The target is the PsbP protein from Flavobacteriaceae.

Target sequence: MNFKITILTLLITFHCFAQDNWQTYTKDNYTIDYPSDWTYSNQKPQPTIQFVLKASPNSAKNDQFQENINLNLEFLKQDKINLDSYINTTIKQILSQVNDAQIIENKLIKSNDLDAKLFVWSGSFGNGIVLKFRQLVFIKNKTAYVLTLTCTETDYESYINIGNKIFNSFKFKN

Starting minibinder sequence: MSREEKIKMFKEMMEEFEEKQKEFDEEYPEENDDDDDDFPRVYLLPTQIAVAFENLFGDDDEEE

Structure prediction before any mutation:
Amino acid sequence: MNFKITILTLLITFHCFAQDNWQTYTKDNYTIDYPSDWTYSNQKPQPTIQFVLKASPNSAKNDQFQENINLNLEFLKQDKINLDSYINTTIKQILSQVNDAQIIENKLIKSNDLDAKLFVWSGSFGNGIVLKFRQLVFIKNKTAYVLTLTCTETDYESYINIGNKIFNSFKFKN
Amino acid sequence: MSREEKIKMFKEMMEEFEEKQKEFDEEYPEENDDDDDDFPRVYLLPTQIAVAFENLFGDDDEEE
């Protein structure tokens, strides 16, 4: 009787049943879920970034860019800034500052019982690098919550479905 | 691409972006912002650019 072979067979079977194996990132006021093959990073490239979730390198693409989702919080001290003005100001910045900028989607949806903008744009960043950004933006308590999926343009379509699942898992805590 | 070439490319991209940010600030004066210097503008774009470029180089620690 080979105990190691039995354990290995059981582990393989367990992995098949747990193919939706996801993890939860938990903060005091929200949670978000992500697939176990994505990597949580506690490095904060900017002070207002709360987390970065990094995908595995895309095997159909050179490993120069790792697709990721981040959450940014931006406190909106000016009362006249609302969801529309926040996005409209951002559009002006993109069109003025980013080479080959394109605004691809800008539509109102519901998320967490709040009005949210689904905002998609792309641009060129030198050396043939074209990035495409899918952002879900909503405001609560004078704070803009900005979830951003960042991809190369080539790989963007393959990340939309998983990106939406991660975005839709975001929940405020009571 | 070598690590040194990635760092040079990142530095040049950030310098170009900062220069364009100055041009934007000159073109779009804040006529409707009376008194709130604490939040002079929206920071979504510069924050996301910084994150994007870190992911080009963030898998190397600091060597090379």
């Amino acid at each position: 009787m080979n105990f190691k072979i039995t354990i290995l067979t059981l582990l393989i079977t367990f992995h098949c049943f747990a193919q939706d194996n996801w993890q939860t990132y938990t903060k005091d006021n929200y949670t978000i879920d992500y697939p176990s093959d994505w990597t949580y990073s506690n490095q904060k490239p900017q002070p207002t970034i709360q987390f970065v979730l990094k995908a595995s390198p895309n095997s159909a693409k050179n490993d120069q860019f790792q697709e990721n989702i981040n959450l940014n919080l931006e406190f909106l001290k000016q009362d006249k800034i609302n969801l529309d003005s926040y996005i409209n100001t951002t559009i002006k910045q993109i069109l003025s500052q980013v080479n080959d900028a394109q605004i691809i989607e800008n539509k109102l949806i519901k998320s967490n019982d709040l009005d949210a903008k689904l905002f998609v744009w792309s641009g060129s960043f030198g050396n043939g690098i074209v990035l495409k950004f899918r952002q879900l933006v909503f405001i609560k308590n004078k704070t803009a919550y900005v979830l951003t999926l960042t991809c190369t343009e080539t790989d963007y379509e393959s990340y939309i479905n998983i990106g939406n699942k991660i975005f839709n898992s975001f929940k405020f805590k009571n | 691409m070598s690590r040194e070439e990635k760092i040079k490319m990142f530095k040049e991209m950030m310098e170009e972006f900062e220069e364009k940010q100055k041009e934007f600030d000159e073109e779009y004066p804040e006529e409707n912002d009376d008194d709130d210097d604490d939040f002079p503008r929206v920071y979504l774009l510069p924050t996301q650019i910084a994150v994007a470029f870190e992911n080009l180089f963030g898998d190397d620690d600091e060597e090379e």

All structures and effects on binding described here are computed predictions, not measurements.

## Variant 1: Y43S+F53M

With Y43S+F53M, the binder is predicted to hold the target about as firmly as the starting design, which serves as the first template. In the binder's loop, Tyr43 only grazes target Glu74, whereas Ser43 hydrogen bonds to it through backbone and side chain. In helix 2, Met53 rests on target Phe125 as Phe53 does. Binder Asn55 loses its hydrogen bond to target Asn68, so gains and losses may cancel. The template is unchanged.

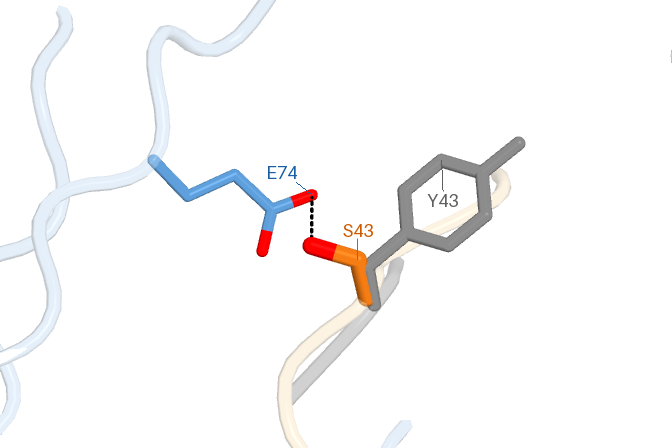
Y43S beside target Glu74, with the old side chain in gray, the new one in orange and the target residue in blue. In every panel, a dashed line is a polar contact in that particular model; a bond that most other predictions lack is treated as absent in the text.

## Variant 2: F39H+V42D+L56R

Introducing F39H+V42D+L56R is expected to leave binding roughly intact. Binder loop position 39 gives up its packing against target Lys77, and position 42 stays at the fringe of target Glu74. In helix 2, Leu56 lies against the target's hydrophobic Phe65 and Ile129, while Arg56 meets its polar Gln66 instead. The contacts do not show why these losses cost so little. None of the mutations is kept.

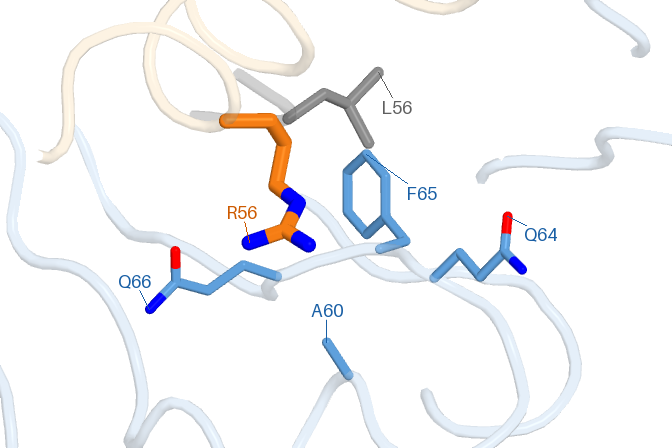
L56R near target Gln64, Phe65 and Gln66, with the old binder overlaid on the new pose.

## Variant 3: Q21L+D38F

As a result of Q21L+D38F, predicted affinity decreases, and the template stays. Binder Gln21, in helix 1, makes a hydrogen bond to target Gln97 that a leucine side chain cannot form. Loop residue Asp38 has no stable partner on the target. The variant cannot be placed reliably, so it is unclear which of the two hydrophobic replacements matters.

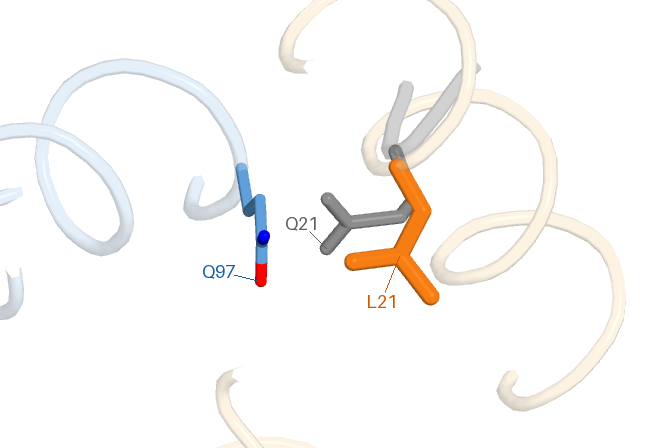
Q21L beside target Gln97.

## Variant 4: R41N+Q48H

With R41N+Q48H, the modelled binder holds the target less firmly. In the template, loop residue Arg41 only brushes target Glu74, but Gln48 in helix 2 hydrogen bonds to target Asn70 and Thr148. A rigid histidine ring may fit that site poorly, although there is no dependable complex to confirm this. Both mutations are dropped.

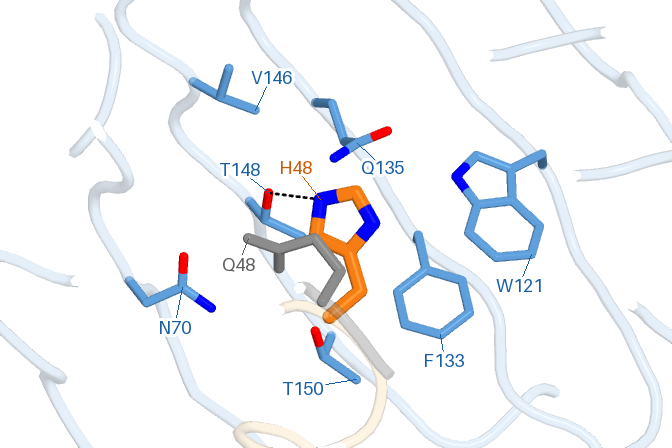
Q48H among target Asn70, Phe133, Gln135 and Thr148.

## Variant 5: F17S+N32Q+L44F

Introducing F17S+N32Q+L44F is predicted to lower binding. Binder Leu44, at the start of helix 2, nestles against target Tyr86, Thr90 and Val146, where phenylalanine may be too bulky. F17S removes a helix 1 ring that rests on target Gln97, while loop residue Asn32 hardly reaches target Lys80. The variant's placement is uncertain, so the causes cannot be separated. The template stays.

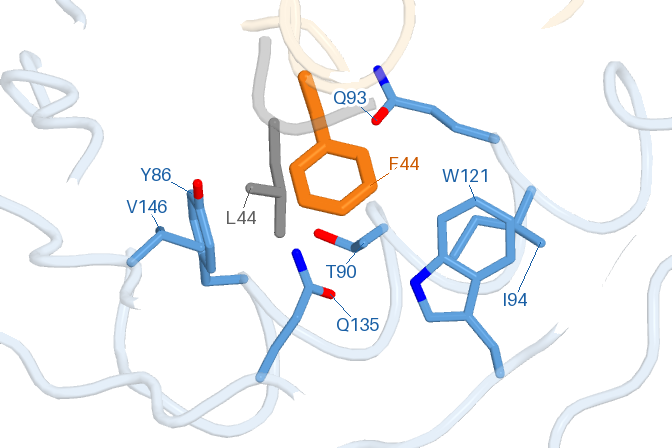
L44F among target Tyr86, Thr90 and Val146.

## Variant 6: M13T+D38Y+F39D

As a result of M13T+D38Y+F39D, computed affinity decreases. Binder Met13 reaches from helix 1 to target Phe125, and threonine is both shorter and less suited to a helix. In the loop, Asp38 has no lasting contact and Phe39 leans on target Lys77. Variant 2 tolerates losing that lysine contact, so the cause may lie elsewhere, but no clear binding mode emerges. Nothing is carried forward.

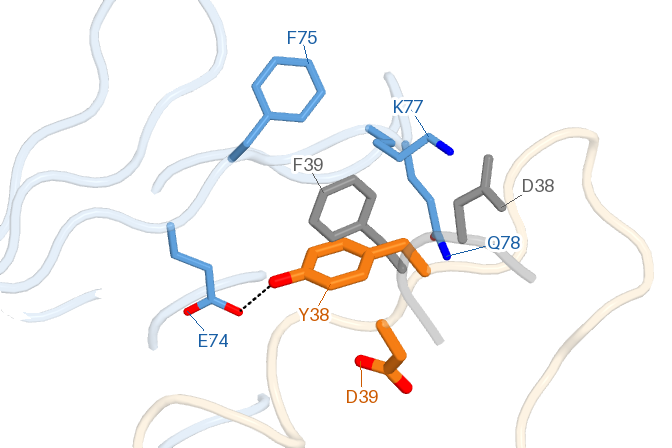
D38Y+F39D near target Glu74, Lys77 and Gln78.

## Variant 7: E16N+F39Y+A52R

With E16N+F39Y+A52R, the binder is expected to hold the target less firmly. Binder Glu16 in helix 1 has no regular partner, and F39Y only adds a hydroxyl to the loop ring at target Lys77. A52R is the most drastic change, putting a long, charged side chain where a helix 2 methyl group meets target Phe133. Crowding is plausible, though the variant has no settled position to inspect. The template stays.

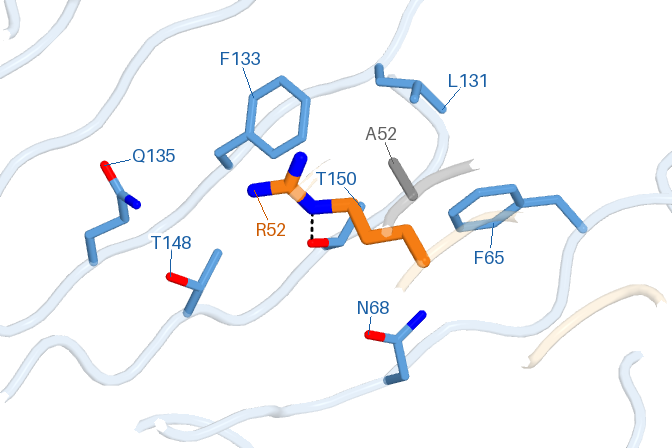
A52R among target Phe65, Leu131 and Phe133.

## Variant 8: K20R+Q48T+A50L

Introducing K20R+Q48T+A50L is predicted to raise binding. In helix 1, Arg20 keeps the lysine's packing on target Gln97 and adds a hydrogen bond to target Asn99. In helix 2, Thr48 trades the glutamine's bonds to target Asn70 and Thr148 for one to Gln135, and also packs against target Phe133. Threonine's hydroxyl and methyl groups seem to suit this partly polar, partly aromatic site. Leu50 covers target Pro45 as well as Gln46, which alanine already touches. No single mutation can be credited, and all three enter the template.

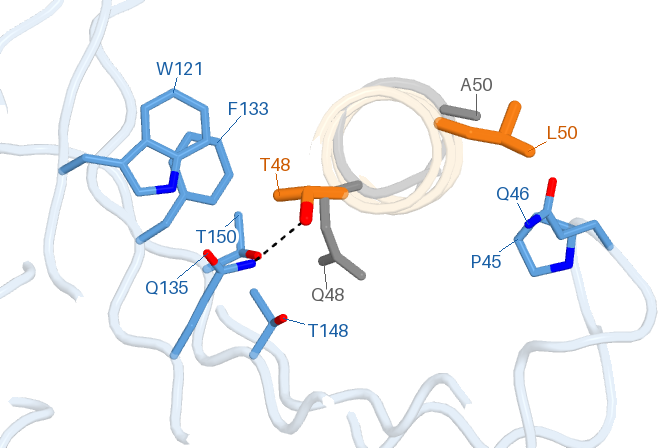
Q48T+A50L with target Pro45, Gln46, Phe133 and Gln135.

## Variant 9: R20N+E54N

As a result of R20N+E54N, predicted affinity holds about level. The binder's shorter Asn20 loses the arginine's contacts with target Gln97 and Asn99, while Asn54 in helix 2 sits on target Pro45 as the glutamate does. Binder Asn55 picks up a contact with target Lys54. This suggests that the Arg20 hydrogen bond is dispensable. The template is unchanged.

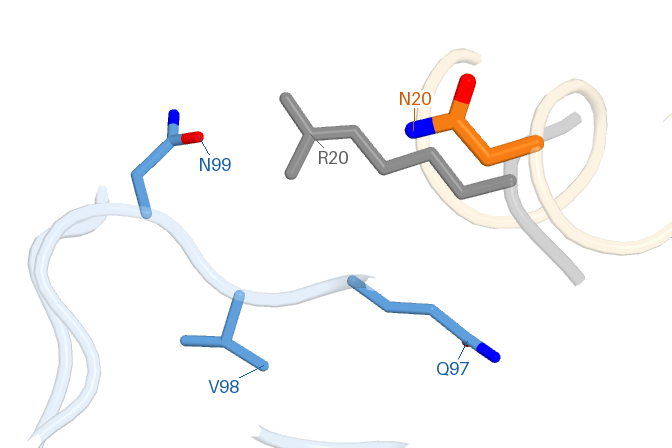
R20N near target Gln97, Val98 and Asn99.

## Variant 10: F17Y+R20A+A52P

With F17Y+R20A+A52P, the modelled binder holds the target far less firmly and has no reliable placement. F17Y adds a hydroxyl near target Gln97, and R20A removes a side chain that variant 9 does without. Suspicion therefore falls mainly on A52P, since a proline inside helix 2 would break backbone hydrogen bonding where the helix faces target Phe133. The variant is discarded.

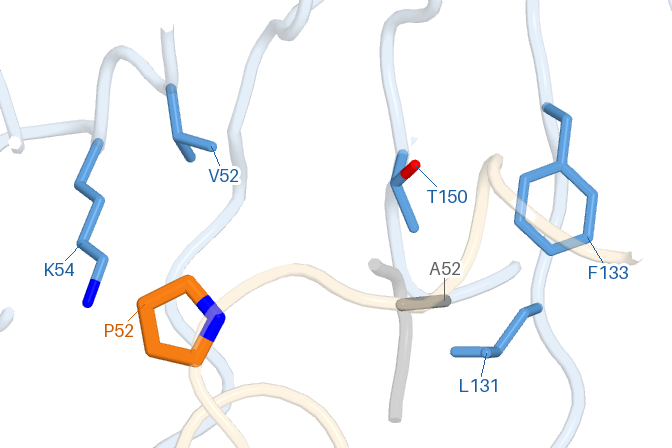
A52P near target Leu131, Phe133 and Thr150, with the variant overlaid on the template's pose.

## Variant 11: Q21R+N55Q

Introducing Q21R+N55Q is expected to raise binding. In this template binder Gln21 only skims target Gln97, and Arg21 does the same. The visible change is in helix 2, where Asn55 hydrogen bonds to target Asn68 and the longer Gln55 instead packs against both target Phe65 and Asn68. The extra reach may help, although the mutations are not tested apart. Both join the template.

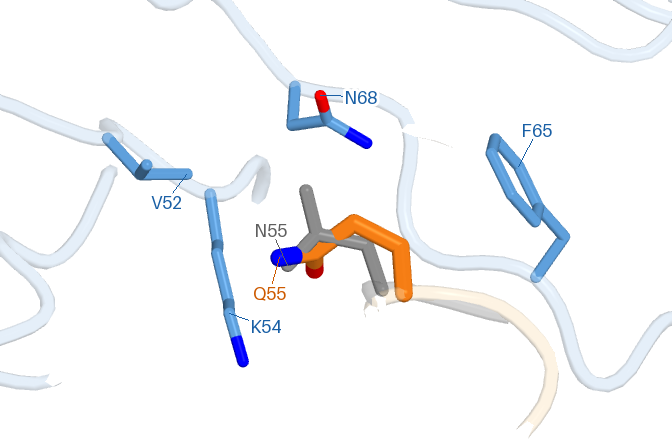
N55Q with target Lys54, Phe65 and Asn68.

## Variant 12: F24Y+L44P

As a result of F24Y+L44P, computed affinity decreases sharply. Binder Phe24 in helix 1 lies along target Lys92, Gln93, Ser96 and Gln97, and tyrosine preserves its ring. Binder Leu44 fills a pocket lined by target Tyr86, Thr90, Gln135 and Val146, which proline is probably too short to occupy. That makes L44P the likelier cause, though the new contacts cannot be resolved. The template stays.

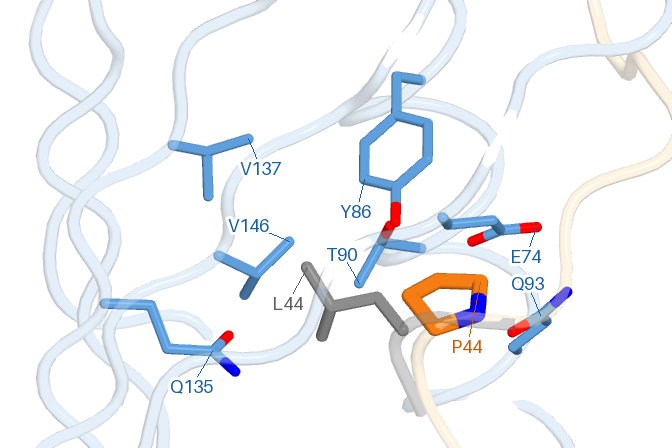
L44P among target Tyr86, Thr90, Gln135 and Val146.

## Variant 13: R41M+V42F

With R41M+V42F, the binder is predicted to hold the target much less firmly. In the template's loop, Arg41 barely reaches target Glu74, while Val42 packs against target Tyr86 and Thr89 and makes a backbone hydrogen bond to target Gln93. Losing a positive charge near the glutamate or adding bulk could each disturb the loop, but no trustworthy complex is available to decide. Neither mutation is kept.

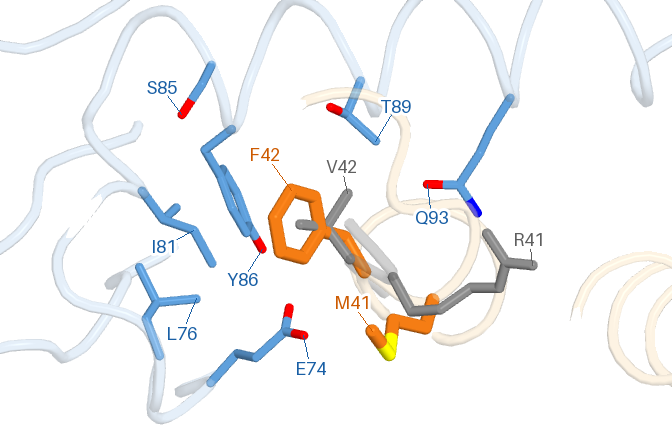
R41M+V42F near target Glu74, Tyr86, Thr89 and Gln93.

## Variant 14: R20L+D38T+L45V

Introducing R20L+D38T+L45V is expected to lower binding greatly. Leu45 in helix 2 contacts target Gln93, Ile94, Gln97, Val98 and Trp121, and of these the shorter Val45 reaches only Ile94. Binder Leu20 still touches target Gln97 but lacks the arginine's hydrogen bonds, and position 38 remains without a partner. Since variant 9 tolerates losing Arg20, an underfilled pocket around binder position 45 is the likeliest explanation. The template stays.

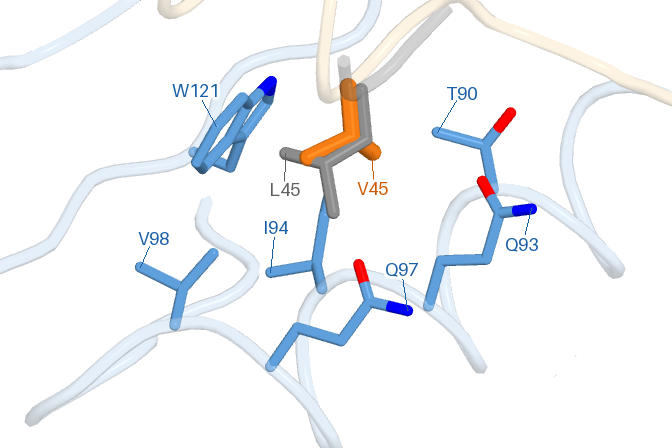
L45V among target Ile94, Val98 and Trp121.

## Variant 15: F24Y+E31Q+F57Y

As a result of F24Y+E31Q+F57Y, predicted affinity increases. Near the end of helix 2, Phe57 only grazes target Ile129, whereas Tyr57 hydrogen bonds to the backbone of target Phe125 and Gly126. Its hydroxyl is a plausible source of the gain, though it is not tested alone. Loop residue Gln31 merely brushes target Gln78. Binder Tyr24 keeps the phenylalanine's contacts, which supports L44P as the problem in variant 12. All three mutations pass into the template.

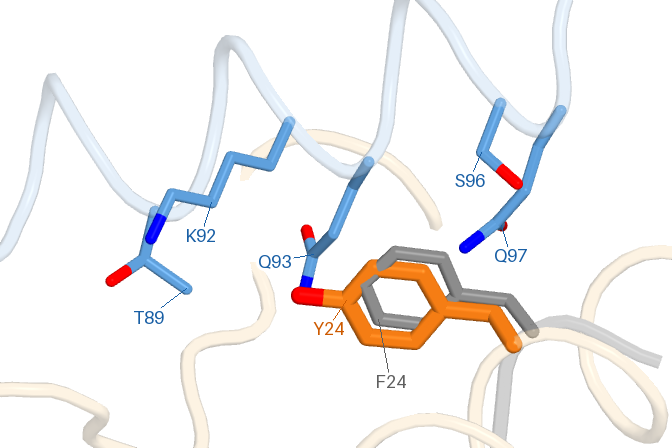
F24Y along target Lys92, Gln93, Ser96 and Gln97.

## Variant 16: L45Y+A52M+Q55P

With L45Y+A52M+Q55P, the modelled binder holds the target far less firmly. Tyr45 may overfill the leucine's pocket at target Ile94, Val98 and Trp121, and Met52 may crowd target Phe125 and Phe133, where alanine fits. Pro55 removes the glutamine's hydrogen bonding to target Gln66 and Asn68 and could distort helix 2. Without a well-defined complex, any of these could be responsible. The template stays.

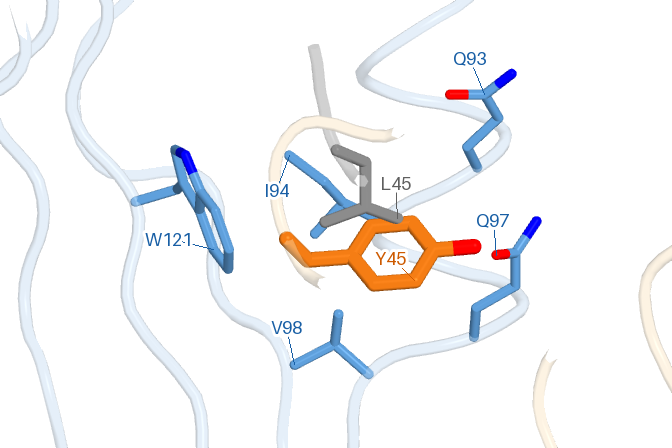
L45Y near target Ile94, Val98 and Trp121, with the variant overlaid on the template's pose.

## Variant 17: V51Y+F53L

Introducing V51Y+F53L is predicted to raise binding. In helix 2, Tyr51 keeps the valine's contacts with target Pro45 and Ile49 and extends to target Val52. Leu53 replaces phenylalanine against target Phe125. Broader hydrophobic coverage by the tyrosine ring may explain the gain, even though binder Gln55 loses its bond to the backbone of target Gln66. Both mutations are carried into the template.

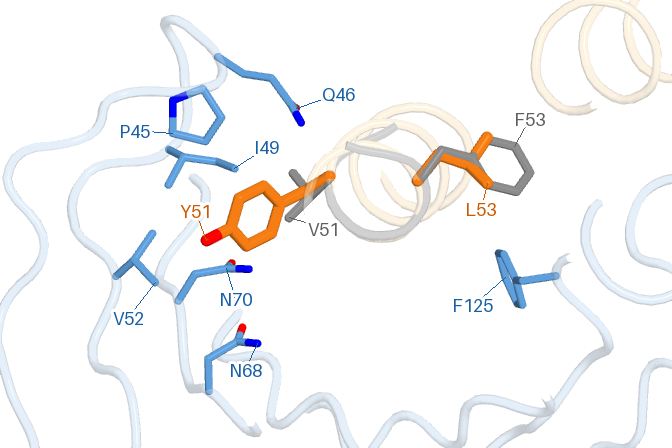
V51Y+F53L with target Pro45, Ile49, Val52 and Phe125.

## Variant 18: I49T+Y51L+L56A

As a result of I49T+Y51L+L56A, computed affinity decreases steeply, and the binder's position becomes uncertain. Each mutation shrinks a helix 2 side chain: Ile49 on target Phe125, Tyr51 on the patch around target Pro45, and Leu56 on target Phe65, Phe125, Ile129 and Leu131. Earlier designs manage with valine at 51 or arginine at 56, so the combined loss of packing may be what matters. The template stays.

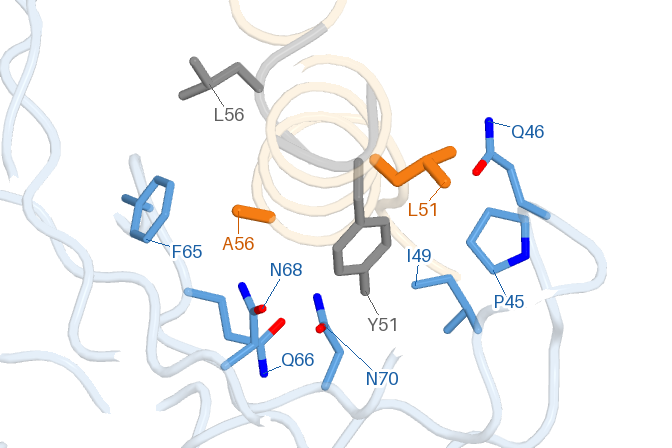
Y51L+L56A near target Pro45, Ile49 and Phe65.

## Variant 19: V42F+L44P

With V42F+L44P, the binder is expected to hold the target far less firmly. Binder Phe42 keeps the valine's contacts and adds target Glu74 and Ile81, so the ring can be accommodated here. Pro44 retains only target Tyr86, losing the leucine's packing on Thr90, Phe119 and Val146. The backbone hydrogen bond to target Glu74 also disappears, consistent with proline having no amide hydrogen. The vacated pocket is a likely cause, but V42F also appears in variant 13 and may contribute. Neither is kept.

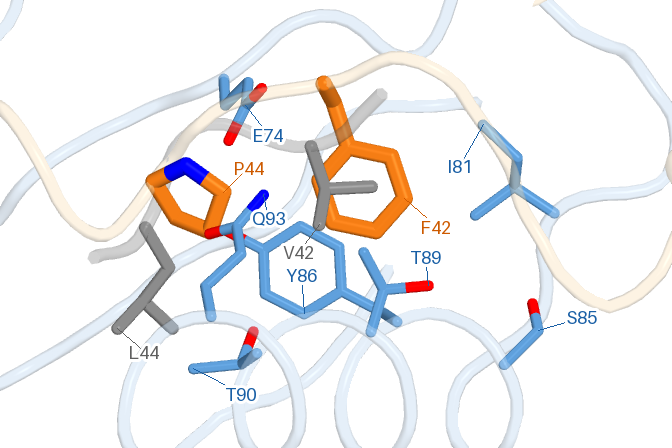
V42F+L44P with target Glu74, Ile81, Tyr86 and Thr90.

## Final design

The best design is variant 17, which is predicted to bind far better than the starting design. It carries K20R+Q21R+F24Y+E31Q+Q48T+A50L+V51Y+F53L+N55Q+F57Y.

Final sequence: MSREEKIKMFKEMMEEFEERRKEYDEEYPEQNDDDDDDFPRVYLLPTTILYALEQLYGDDDEEE

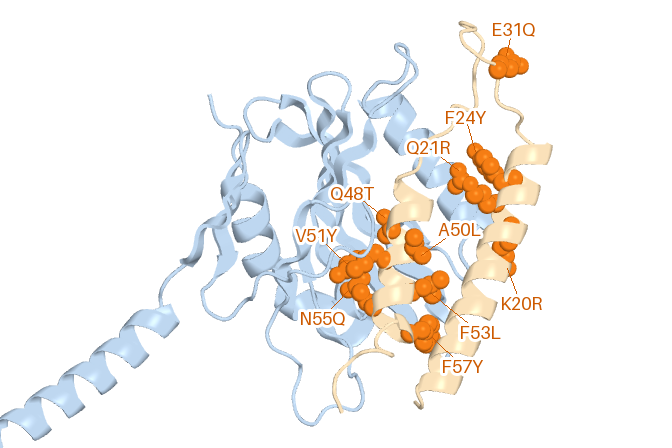
The whole final complex, with the target in pale blue, the binder in pale orange and side chains that differ from the start as orange spheres.

## What the predictions favor

Helix 2 of the binder carries most of the interface. Because every variant combines mutations, the preferences at single positions are inferred. The predictions favor leucine at 44, against target Tyr86, Thr90, Phe119 and Val146, and at 45, against target Ile94, Val98 and Trp121. Facing target Phe133, they favor small residues: alanine at 52, and threonine at 48, which also bonds to target Gln135.

Hydrophobic side chains at binder positions 49, 53 and 56 surround target Phe125, and Tyr57 bonds to the target backbone there. Binder Leu50 and Tyr51 cover the patch around target Pro45 and Gln46, while Gln55 spans target Phe65 and Asn68. Helix 1 adds an aromatic ring at 24 along the target helix bearing Gln97, whereas its Arg20 appears optional.

The changes to avoid are proline at binder positions 44, 52 or 55, larger or smaller replacements for Leu44 and Leu45, bulk at 52, and trimming several hydrophobic residues of helix 2 at once. Replacing loop residues Asp38 or Arg41, or placing phenylalanine at 42, also accompanies weaker predicted binding each time, for reasons the contacts leave open.